# Antibody variants against an Actinokineospora ANTAR domain-containing protein

Target sequence, possibly a single domain of the protein: MPPAARQANTPDPRQITEDACCALVGAHTTIGADVVTAVVLQAAGELVNRARAPEEFRRLLHRRATARLAAMTGVLTPIKSG

Starting antibody Fv: VH: EVQLVQSGAEVKKPGSSVKVSCKASGGTFKIYAYSWVRQAPGQGLEWMGAIFPVSGITNYAQKFQGRVTITADESTSTAYMELSSLRSEDTAVYYCARGFDIGGSANYWGQGTLVTVSS VL: NFMLTQPHSVSESPGKTVTISCTRSSGDIEDIYVQWYQQRPGSAPTTVIYEDLFRSSGVPDRFSGSIDSSSNSASLTISGLKTEDEADYYCQSYDSSINEGIFGGGTKLTVL

Here is the predicted structure of the unmutated complex.
């Protein structure tokens, strides 16, 4: 019998941040993994005390980090309509 | 903790060039955009342009296109703005600012560099 | 492309509340992010509000940002006014159609 999963069904901000790092490093191969990771960590630090729920944190983190990574490649689009 | 330290004041003659430096400390230089904004005496803020050092991508305000060059040196964590063909109306305080896009949003500002253009 | 229009000046007494508007001339205010900068006399600007409503580190919570779709404007609201709040305030955004940062003309706040 496998032990009860240590993975929570309601992930904490650290796990959400780690998942975002992995996803965005894989999605942005033209940007160094160290740069992508730094962008995600910076955005997470800005949001951790402002989001009201884990799903809101995950959504805002992904949106903010994605917009900043896109801006590094010269794509400047408003990010509010998303 | 974050500091943007700019080079000192300059007095220039019409027709010459000026290059202002902006050394960043605190945080990772690569993940930020660096903008240049000027303010003539008694006037508002005027956006000049920006660079993302990681990609080298620049945007320049059309007003300054052809006269401004913005560069960055990752090894020294320093951004530069060079303005050529100076005129008396280029007399201003030149600020660098750090943000997340080359559209000129800013989280931190340098102390400013006074450039005076006179004969 | 668009402009950001601010009142030239506003004044109010210590302890009161003031609101500084920033009106977008064309296109919807909801489609851009608005920053607010404070510039005290003789000093460099500092960032007060970024992305419409987020306070920069160290900015007191009596400073707040908001967006109003019906007037097509952003606003900076300062409650419990102090004499140290006397400064010029600039709104700023980005115009993607011309790839330029756009500043409002600035608002001089006098605290009487």
């Amino acid at each position: 019998m496998p032990p009860a999963a240590r993975q929570a069904n309601t992930p904490d901000p650290r796990q959400i941040t780690e998942d975002a790092c992995c996803a965005l490093v894989g999605a942005h191969t033209t940007i160094g993994a160290d740069v992508v990771t730094a962008v995600v960590l910076q955005a997470a630090g800005e949001l951790v005390n402002r989001a009201r729920a884990p799903e809101e944190f995950r959504r805002l983190l992904h949106r903010r980090a994605t917009a900043r990574l896109a801006a590094m490649t010269g794509v400047l689009t408003p990010i509010k309509s998303g | 903790e974050v500091q943007l330290v700019q080079s000192g004041a300059e007095v220039k003659k019409p027709g010459s060039s000026v290059k202002v430096s902006c050394k960043a400390s605190g945080g990772t230089f690569k993940i930020y955009a660096y903008s240049w904004v000027r303010q003539a005496p008694g006037q508002g803020l005027e956006w000049m342009g920006a660079i993302f050092p990681v990609s080298g991508i620049t945007n320049y305000a059309q007003k300054f296109q052809g006269r401004v060059t913005i560069t960055a040196d990752e090894s020294t964590s320093t951004a530069y703005m060079e303005l050529s063909s100076l005129r008396s109306e280029d007399t201003a305080v030149y600020y660098c600012a750090r943000g997340f896009d080359i559209g000129g949003s800013a989280n931190y500002w340098g102390q400013g560099t006074l450039v005076t253009v006179s004969s | 492309n668009f402009m950001l229009t601010q009142p030239h000046s506003v004044s109010e007494s210590p302890g009161k509340t003031v609101t500084i508007s920033c009106t977008r001339s064309s296109g919807d205010i909801e489609d851009i992010y608005v920053q607010w900068y404070q510039q005290r006399p003789g000093s460099a600007p500092t960032t007060v509000i970024y992305e419409d409503l987020f306070r920069s580190s160290g900015v007191p919570d009596r400073f707040s940002g908001s967006i109003d779709s019906s007037s097509n404007s952003a606003s900076l609201t300062i409650s419990g006014l102090k004499t140290e709040d006397e400064a010029d305030y600039y709104c700023q955004s980005y115009d993607s159609s011309i790839n330029e940062g756009i500043f409002g003309g600035g608002t001089k706040l006098t605290v009487l």

The site spanned a helical face of the target and the loop following T73. In the starting model, the heavy chain lay across the helices around V39 and M72, while the light chain reached R50, R64, L76 and K80.

Antibody residues carry H: or L: for the heavy or light chain, each numbered sequentially, and target residues have no prefix. Every structure and binding outcome here was computed, and nothing was measured. Each mutant was made from and compared with the reference, meaning the best design so far.

## The heavy-chain loops and CDR-L1

For H:F52->I + H:I57->N, binding was expected to be weaker than the reference's. H:F52 had rested against A71 and M72, and H:I57 against T73 and G74. The mutant could not be placed reliably, but trading a ring and a hydrocarbon side chain for smaller or more polar groups plausibly loosened this patch.

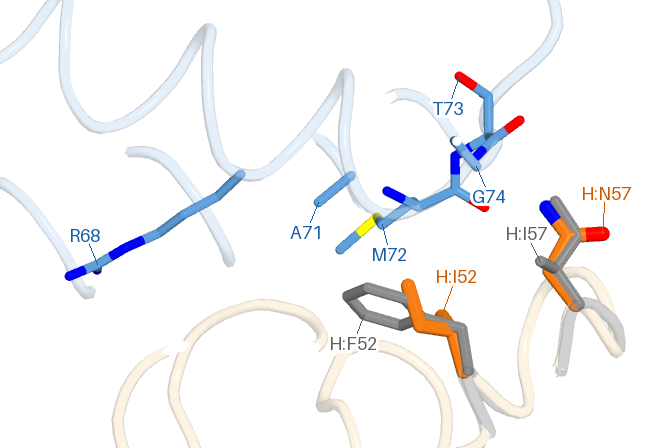
H:F52->I + H:I57->N overlaid on the reference pose near A71 to G74, with old side chains gray, new ones orange and target residues blue. In every panel, a dashed line is a polar contact in that particular model; the discussion ignores those that don't recur across predictions.

Against the target, H:Y32->N + H:S55->F + L:Y33->L performed worse in the prediction. H:Y32 had only grazed Q42, H:S55 had hydrogen-bonded to the M72 backbone, and L:Y33 had leaned on K80. No dependable pose emerged. Phenylalanine lacks serine's hydroxyl, which offered one possible explanation.

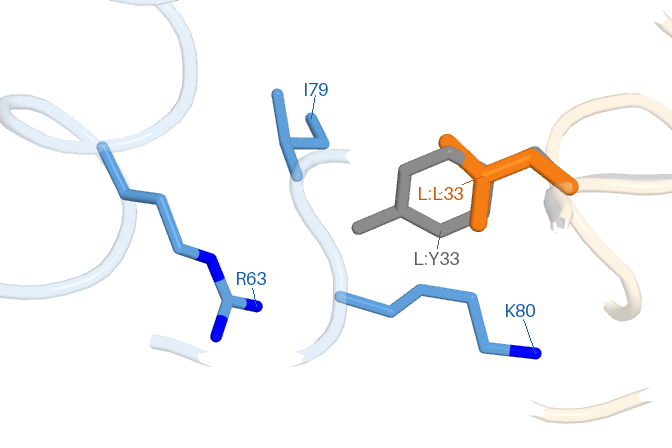
L:Y33->L overlaid on the reference pose beside R63, I79 and K80.

As for H:I31->Y + L:Y33->N, the antibody ended up with poorer predicted binding. H:I31 had nestled among the hydrophobic A38, V39 and M72, where tyrosine may have been too bulky. Losing the L:Y33 ring against K80 could also have mattered, and the mutant's placement was too uncertain to tell.

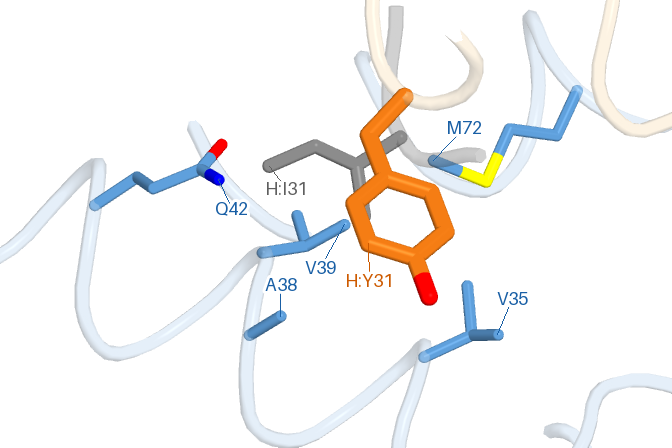
H:I31->Y among V35, A38, V39, Q42 and M72.

Predicted affinity for H:F52->W + H:S55->Y was compromised. Both original residues had contacted M72, one by packing and the other through a hydrogen bond. Enlarging both might have crowded the end of that helix, though there was no trustworthy pose to confirm it.

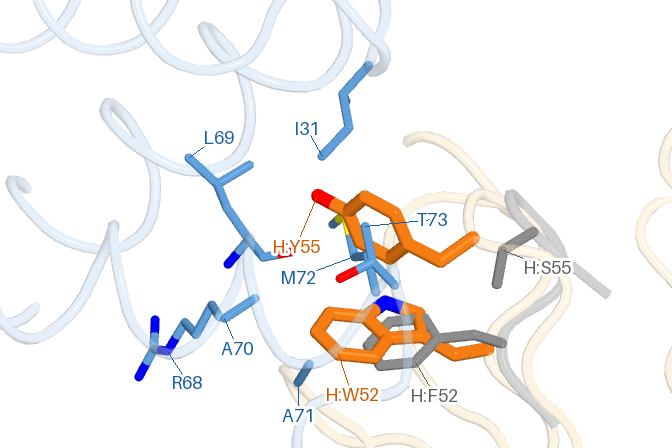
H:F52->W + H:S55->Y overlaid on the reference pose near R68 to T73.

When H:F100->A + H:I102->V was introduced, computed binding weakened. H:F100 had lain against Q42, E46 and R68, whereas H:I102 had merely brushed L76. The new contacts were unresolved, but removing a broad ring from those long side chains seemed the likelier cost.

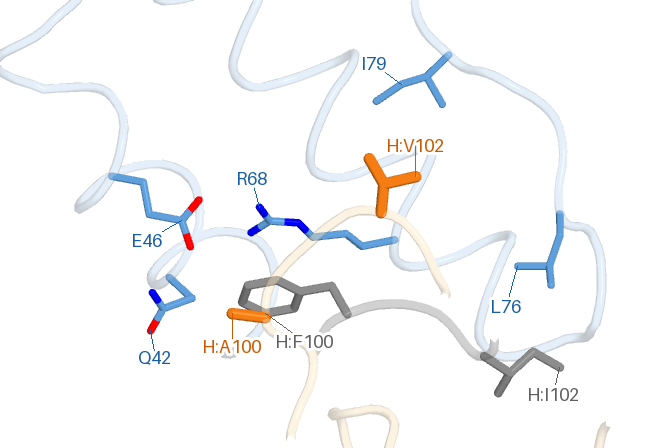
H:F100->A + H:I102->V overlaid on the reference pose near Q42, E46, R68 and L76.

## The light-chain edge and neighbouring heavy-chain contacts

Consider L:Y33->Q + L:Y50->F, which improved modelled binding. Position L:33 shifted its packing from K80 to I79, while framework position L:50 gave up a hydrogen bond to R50 and only skimmed R68.

Elsewhere, H:D101 gained packing with L76 and L:F54 with E46. The L:I32 backbone hydrogen bond and L:D52 salt bridge to K80 disappeared, and L:E51 came near the like-charged E46. The added packing apparently outweighed these costs, although neither replacement was tested alone. This mutant became the reference.

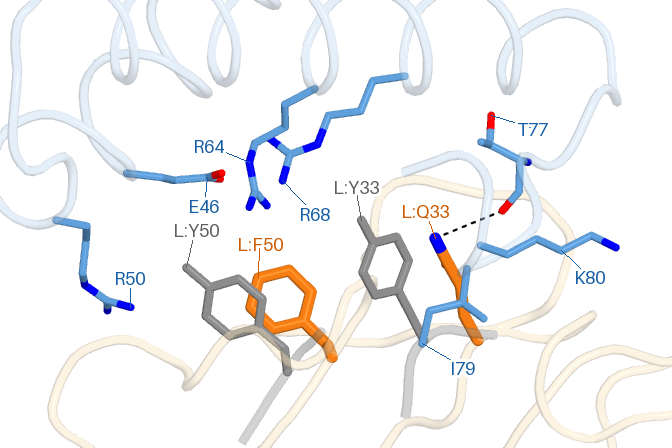
L:Y33->Q + L:Y50->F with E46, R50, R68, I79 and K80.

For H:F52->V + H:I102->F + L:E51->D, expected binding was far weaker than the reference's. L:E51 had formed salt bridges with R64 and R68, which the shorter aspartate might struggle to reach. The mutant also removed the ring against A71 and M72 and added bulk near L76. Without a credible pose, the cause remained open.

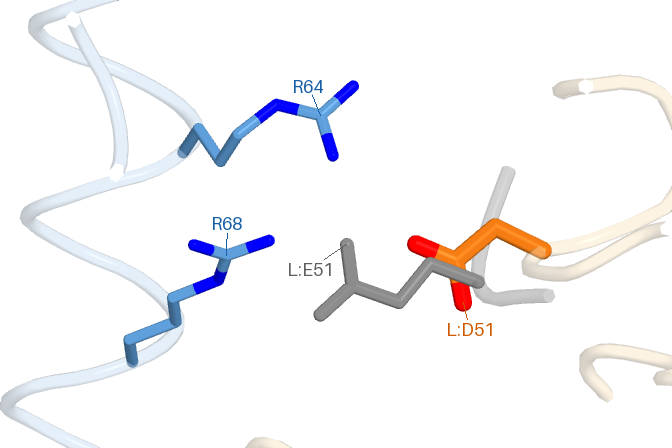
L:E51->D overlaid on the reference pose beside R64 and R68.

H:Y32->H + L:I29->Y performed about on par with the reference in the calculation. Histidine kept tyrosine's hydrogen bond to Q42 but not its packing, suggesting that a smaller polar ring could serve there. Position L:29 made no consistent target contact with either side chain. Neither replacement was kept.

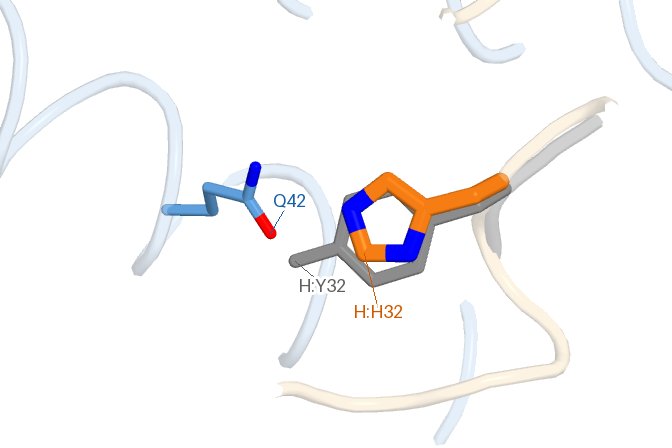
H:Y32->H beside Q42.

## CDR-L1, CDR-L2 and the heavy-chain loops

As for L:I32->Y + L:Q33->Y, the antibody was predicted to bind better. L:I32 had lacked a steady partner, whereas tyrosine lay along L76, T77 and P78. Position L:33 regained its starting tyrosine and stayed against I79. L:D31 also picked up P78, and H:I57 and H:I102 met G74. H:Y32 lost its hydrogen bond to Q42, while L:E51 no longer sat close to E46.

Aromatic rings pack well against proline, making L:Y32 a plausible contributor, though its effect was not isolated. Both replacements entered the reference.

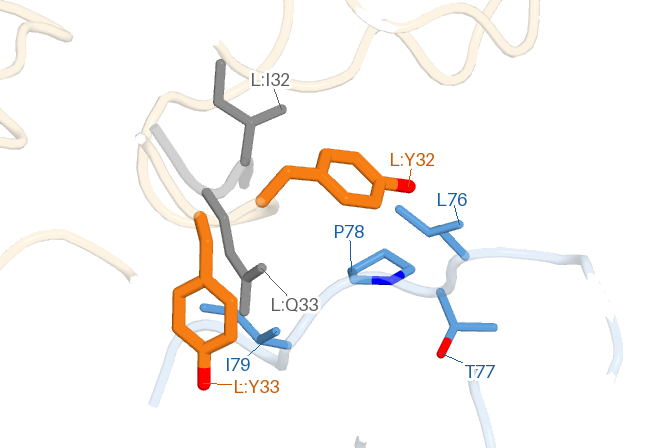
L:I32->Y + L:Q33->Y along L76, T77, P78 and I79.

Computed affinity for H:Y32->Q + L:Y32->I was severely compromised. The heavy-chain ring had covered Q42 and the light-chain ring L76 to P78, and without them no reliable complex emerged. Lost loop packing probably contributed, but earlier designs had held a pose with L:I32, so it might not have been the whole explanation.

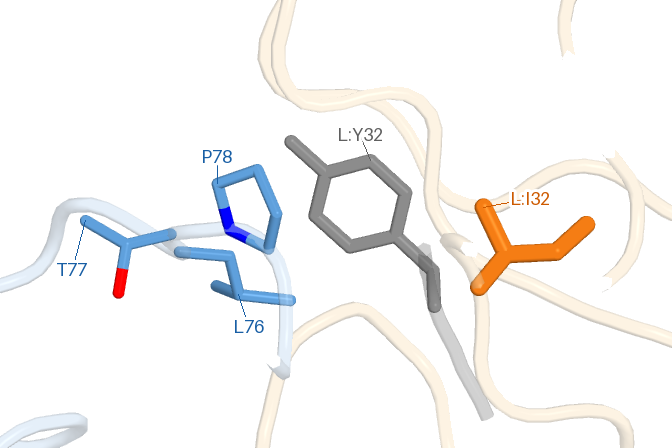
L:Y32->I overlaid on the reference pose beside L76, T77 and P78.

With H:F52->V + L:E51->Y + L:S57->W introduced, predicted binding weakened sharply. Tyrosine removed the charge that had paired with R64 and R68, valine again shrank the side chain against A71 and M72, and tryptophan added bulk where serine had scarcely reached R50. Any of these could have left the pose as uncertain as it was.

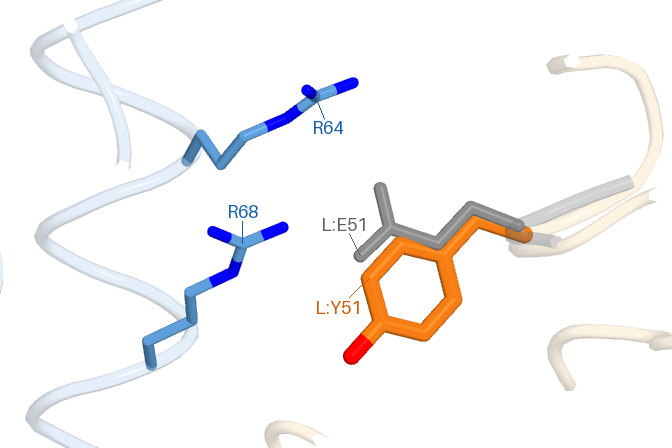
L:E51->Y overlaid on the reference pose beside R64 and R68.

Take H:F100->D + L:D31->I + L:F50->Y, which greatly worsened modelled binding. H:F100 had pressed against Q42 and R68, L:D31 had touched P78 and shared a backbone-to-backbone hydrogen bond with I79, and L:F50 had only grazed R64 and R68. The mutant had no convincing placement. Putting an acid in place of the ring near E46 was one suspect, since isoleucine could in principle have retained the backbone bond.

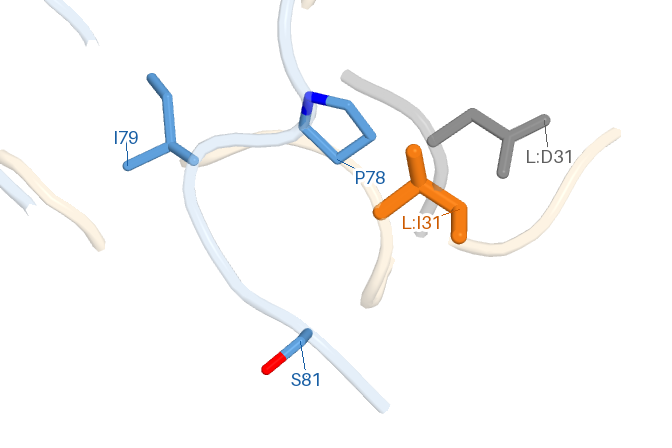
L:D31->I with P78, I79 and S81.

## CDR-H1 and CDR-L3

For H:Y32->Q + L:Y94->V, binding was expected to fall below the reference's. Glutamine exchanged packing against Q42 for a hydrogen bond, and valine still met L76, as tyrosine had. L:F54 even gained contact with L47, and L:N99 with L76. The contacts did not clearly explain the decline, although both new side chains offered less surface.

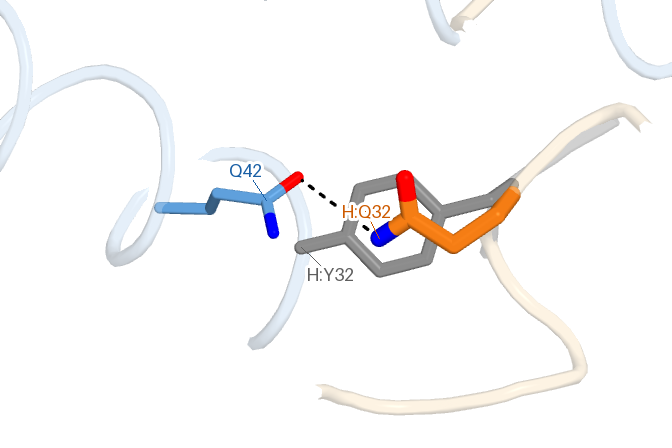
H:Y32->Q beside Q42.

H:I31->F + L:Y94->N performed far worse in the prediction. H:I31 had fitted against A38, V39 and M72, and L:Y94 against L76, but their replacements could not be located with confidence. As with tyrosine earlier, a ring at H:31 may have been too large, while polar asparagine would be a poor partner for leucine.

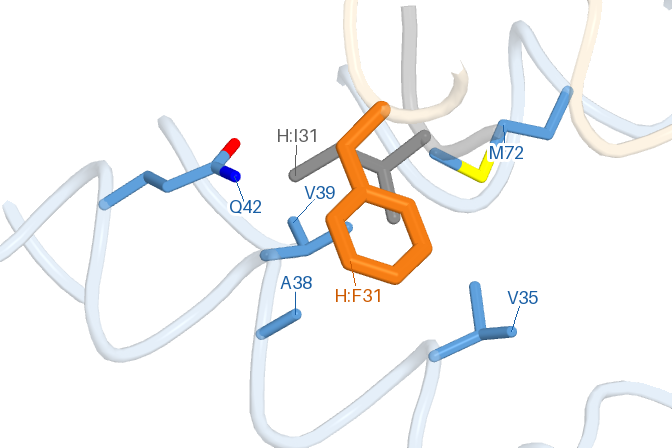
H:I31->F among V35, A38, V39, Q42 and M72.

## The G74 turn and the CDR-L2 patch

As for H:S55->N + H:I102->T + L:L53->D, the antibody ended up with stronger predicted binding. Asparagine preserved serine's hydrogen bond to the M72 backbone. Threonine turned isoleucine's packing against G74 into a hydrogen bond to its backbone, a sensible match for a residue with no side chain to grip. Position L:53 had no stable contact before or after.

H:I31 lost contact with M72, and H:I57 with G74. The new hydrogen bond may have driven the gain, but the replacements were only tested together. All three were carried forward.

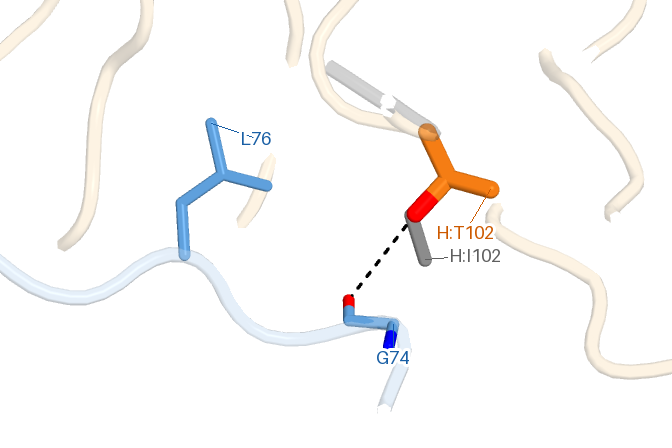
H:I102->T near G74 and L76.

Modelled affinity for H:F100->N + L:F54->R dropped steeply. H:F100 had contacted Q42 and R68, and L:F54 had spread across E46, L47, R50 and R64. No secure pose was found. Removing both rings probably cost packing, and the new arginine may have been repelled by R50 and R64.

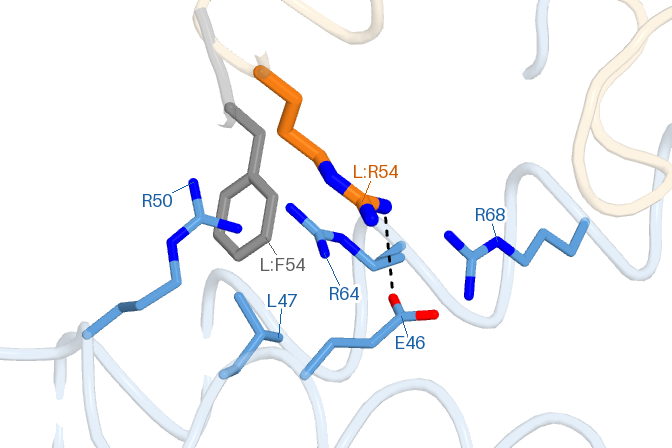
L:F54->R among E46, L47, R50, R64 and R68.

## The whole interface

The best design carried H:S55->N + H:I102->T + L:I32->Y + L:Y50->F + L:L53->D relative to the start. It was predicted to bind far better, with a confidently modelled interface.

Its sequence: VH: EVQLVQSGAEVKKPGSSVKVSCKASGGTFKIYAYSWVRQAPGQGLEWMGAIFPVNGITNYAQKFQGRVTITADESTSTAYMELSSLRSEDTAVYYCARGFDTGGSANYWGQGTLVTVSS VL: NFMLTQPHSVSESPGKTVTISCTRSSGDIEDYYVQWYQQRPGSAPTTVIFEDDFRSSGVPDRFSGSIDSSSNSASLTISGLKTEDEADYYCQSYDSSINEGIFGGGTKLTVL

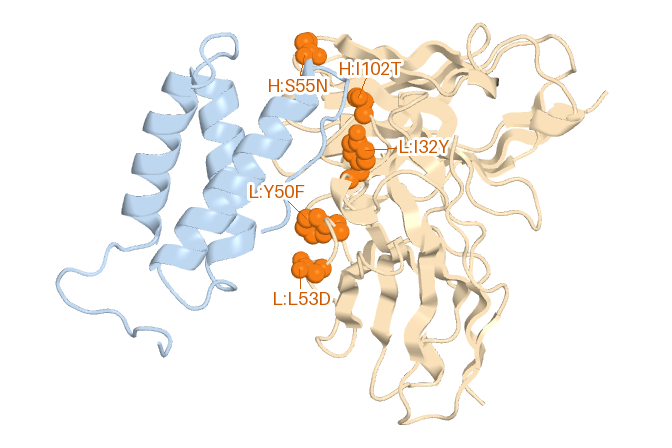
The final complex, with the target pale blue, the antibody pale orange and side chains that differ from the start as orange spheres.

On the helical face, the predictions favored phenylalanines at H:52 against A71 and M72, at H:100 against Q42 and R68, and at L:54 around L47. They also favored a branched hydrophobic residue at H:31 and glutamate at L:51 opposite R64 and R68. H:K30 paired with D34 but was never varied.

Along the target's loop, they favored tyrosines at L:32, L:33 and L:94 to cover L76 through I79, with small polar side chains at H:55 and H:102 to hydrogen-bond to the M72 and G74 backbones.

The changes to avoid, as modelled, were stripping away the central rings, putting aromatics at H:31 or H:55, and shortening or neutralizing L:E51. Because every mutant combined replacements, these preferences for individual positions remained inferences.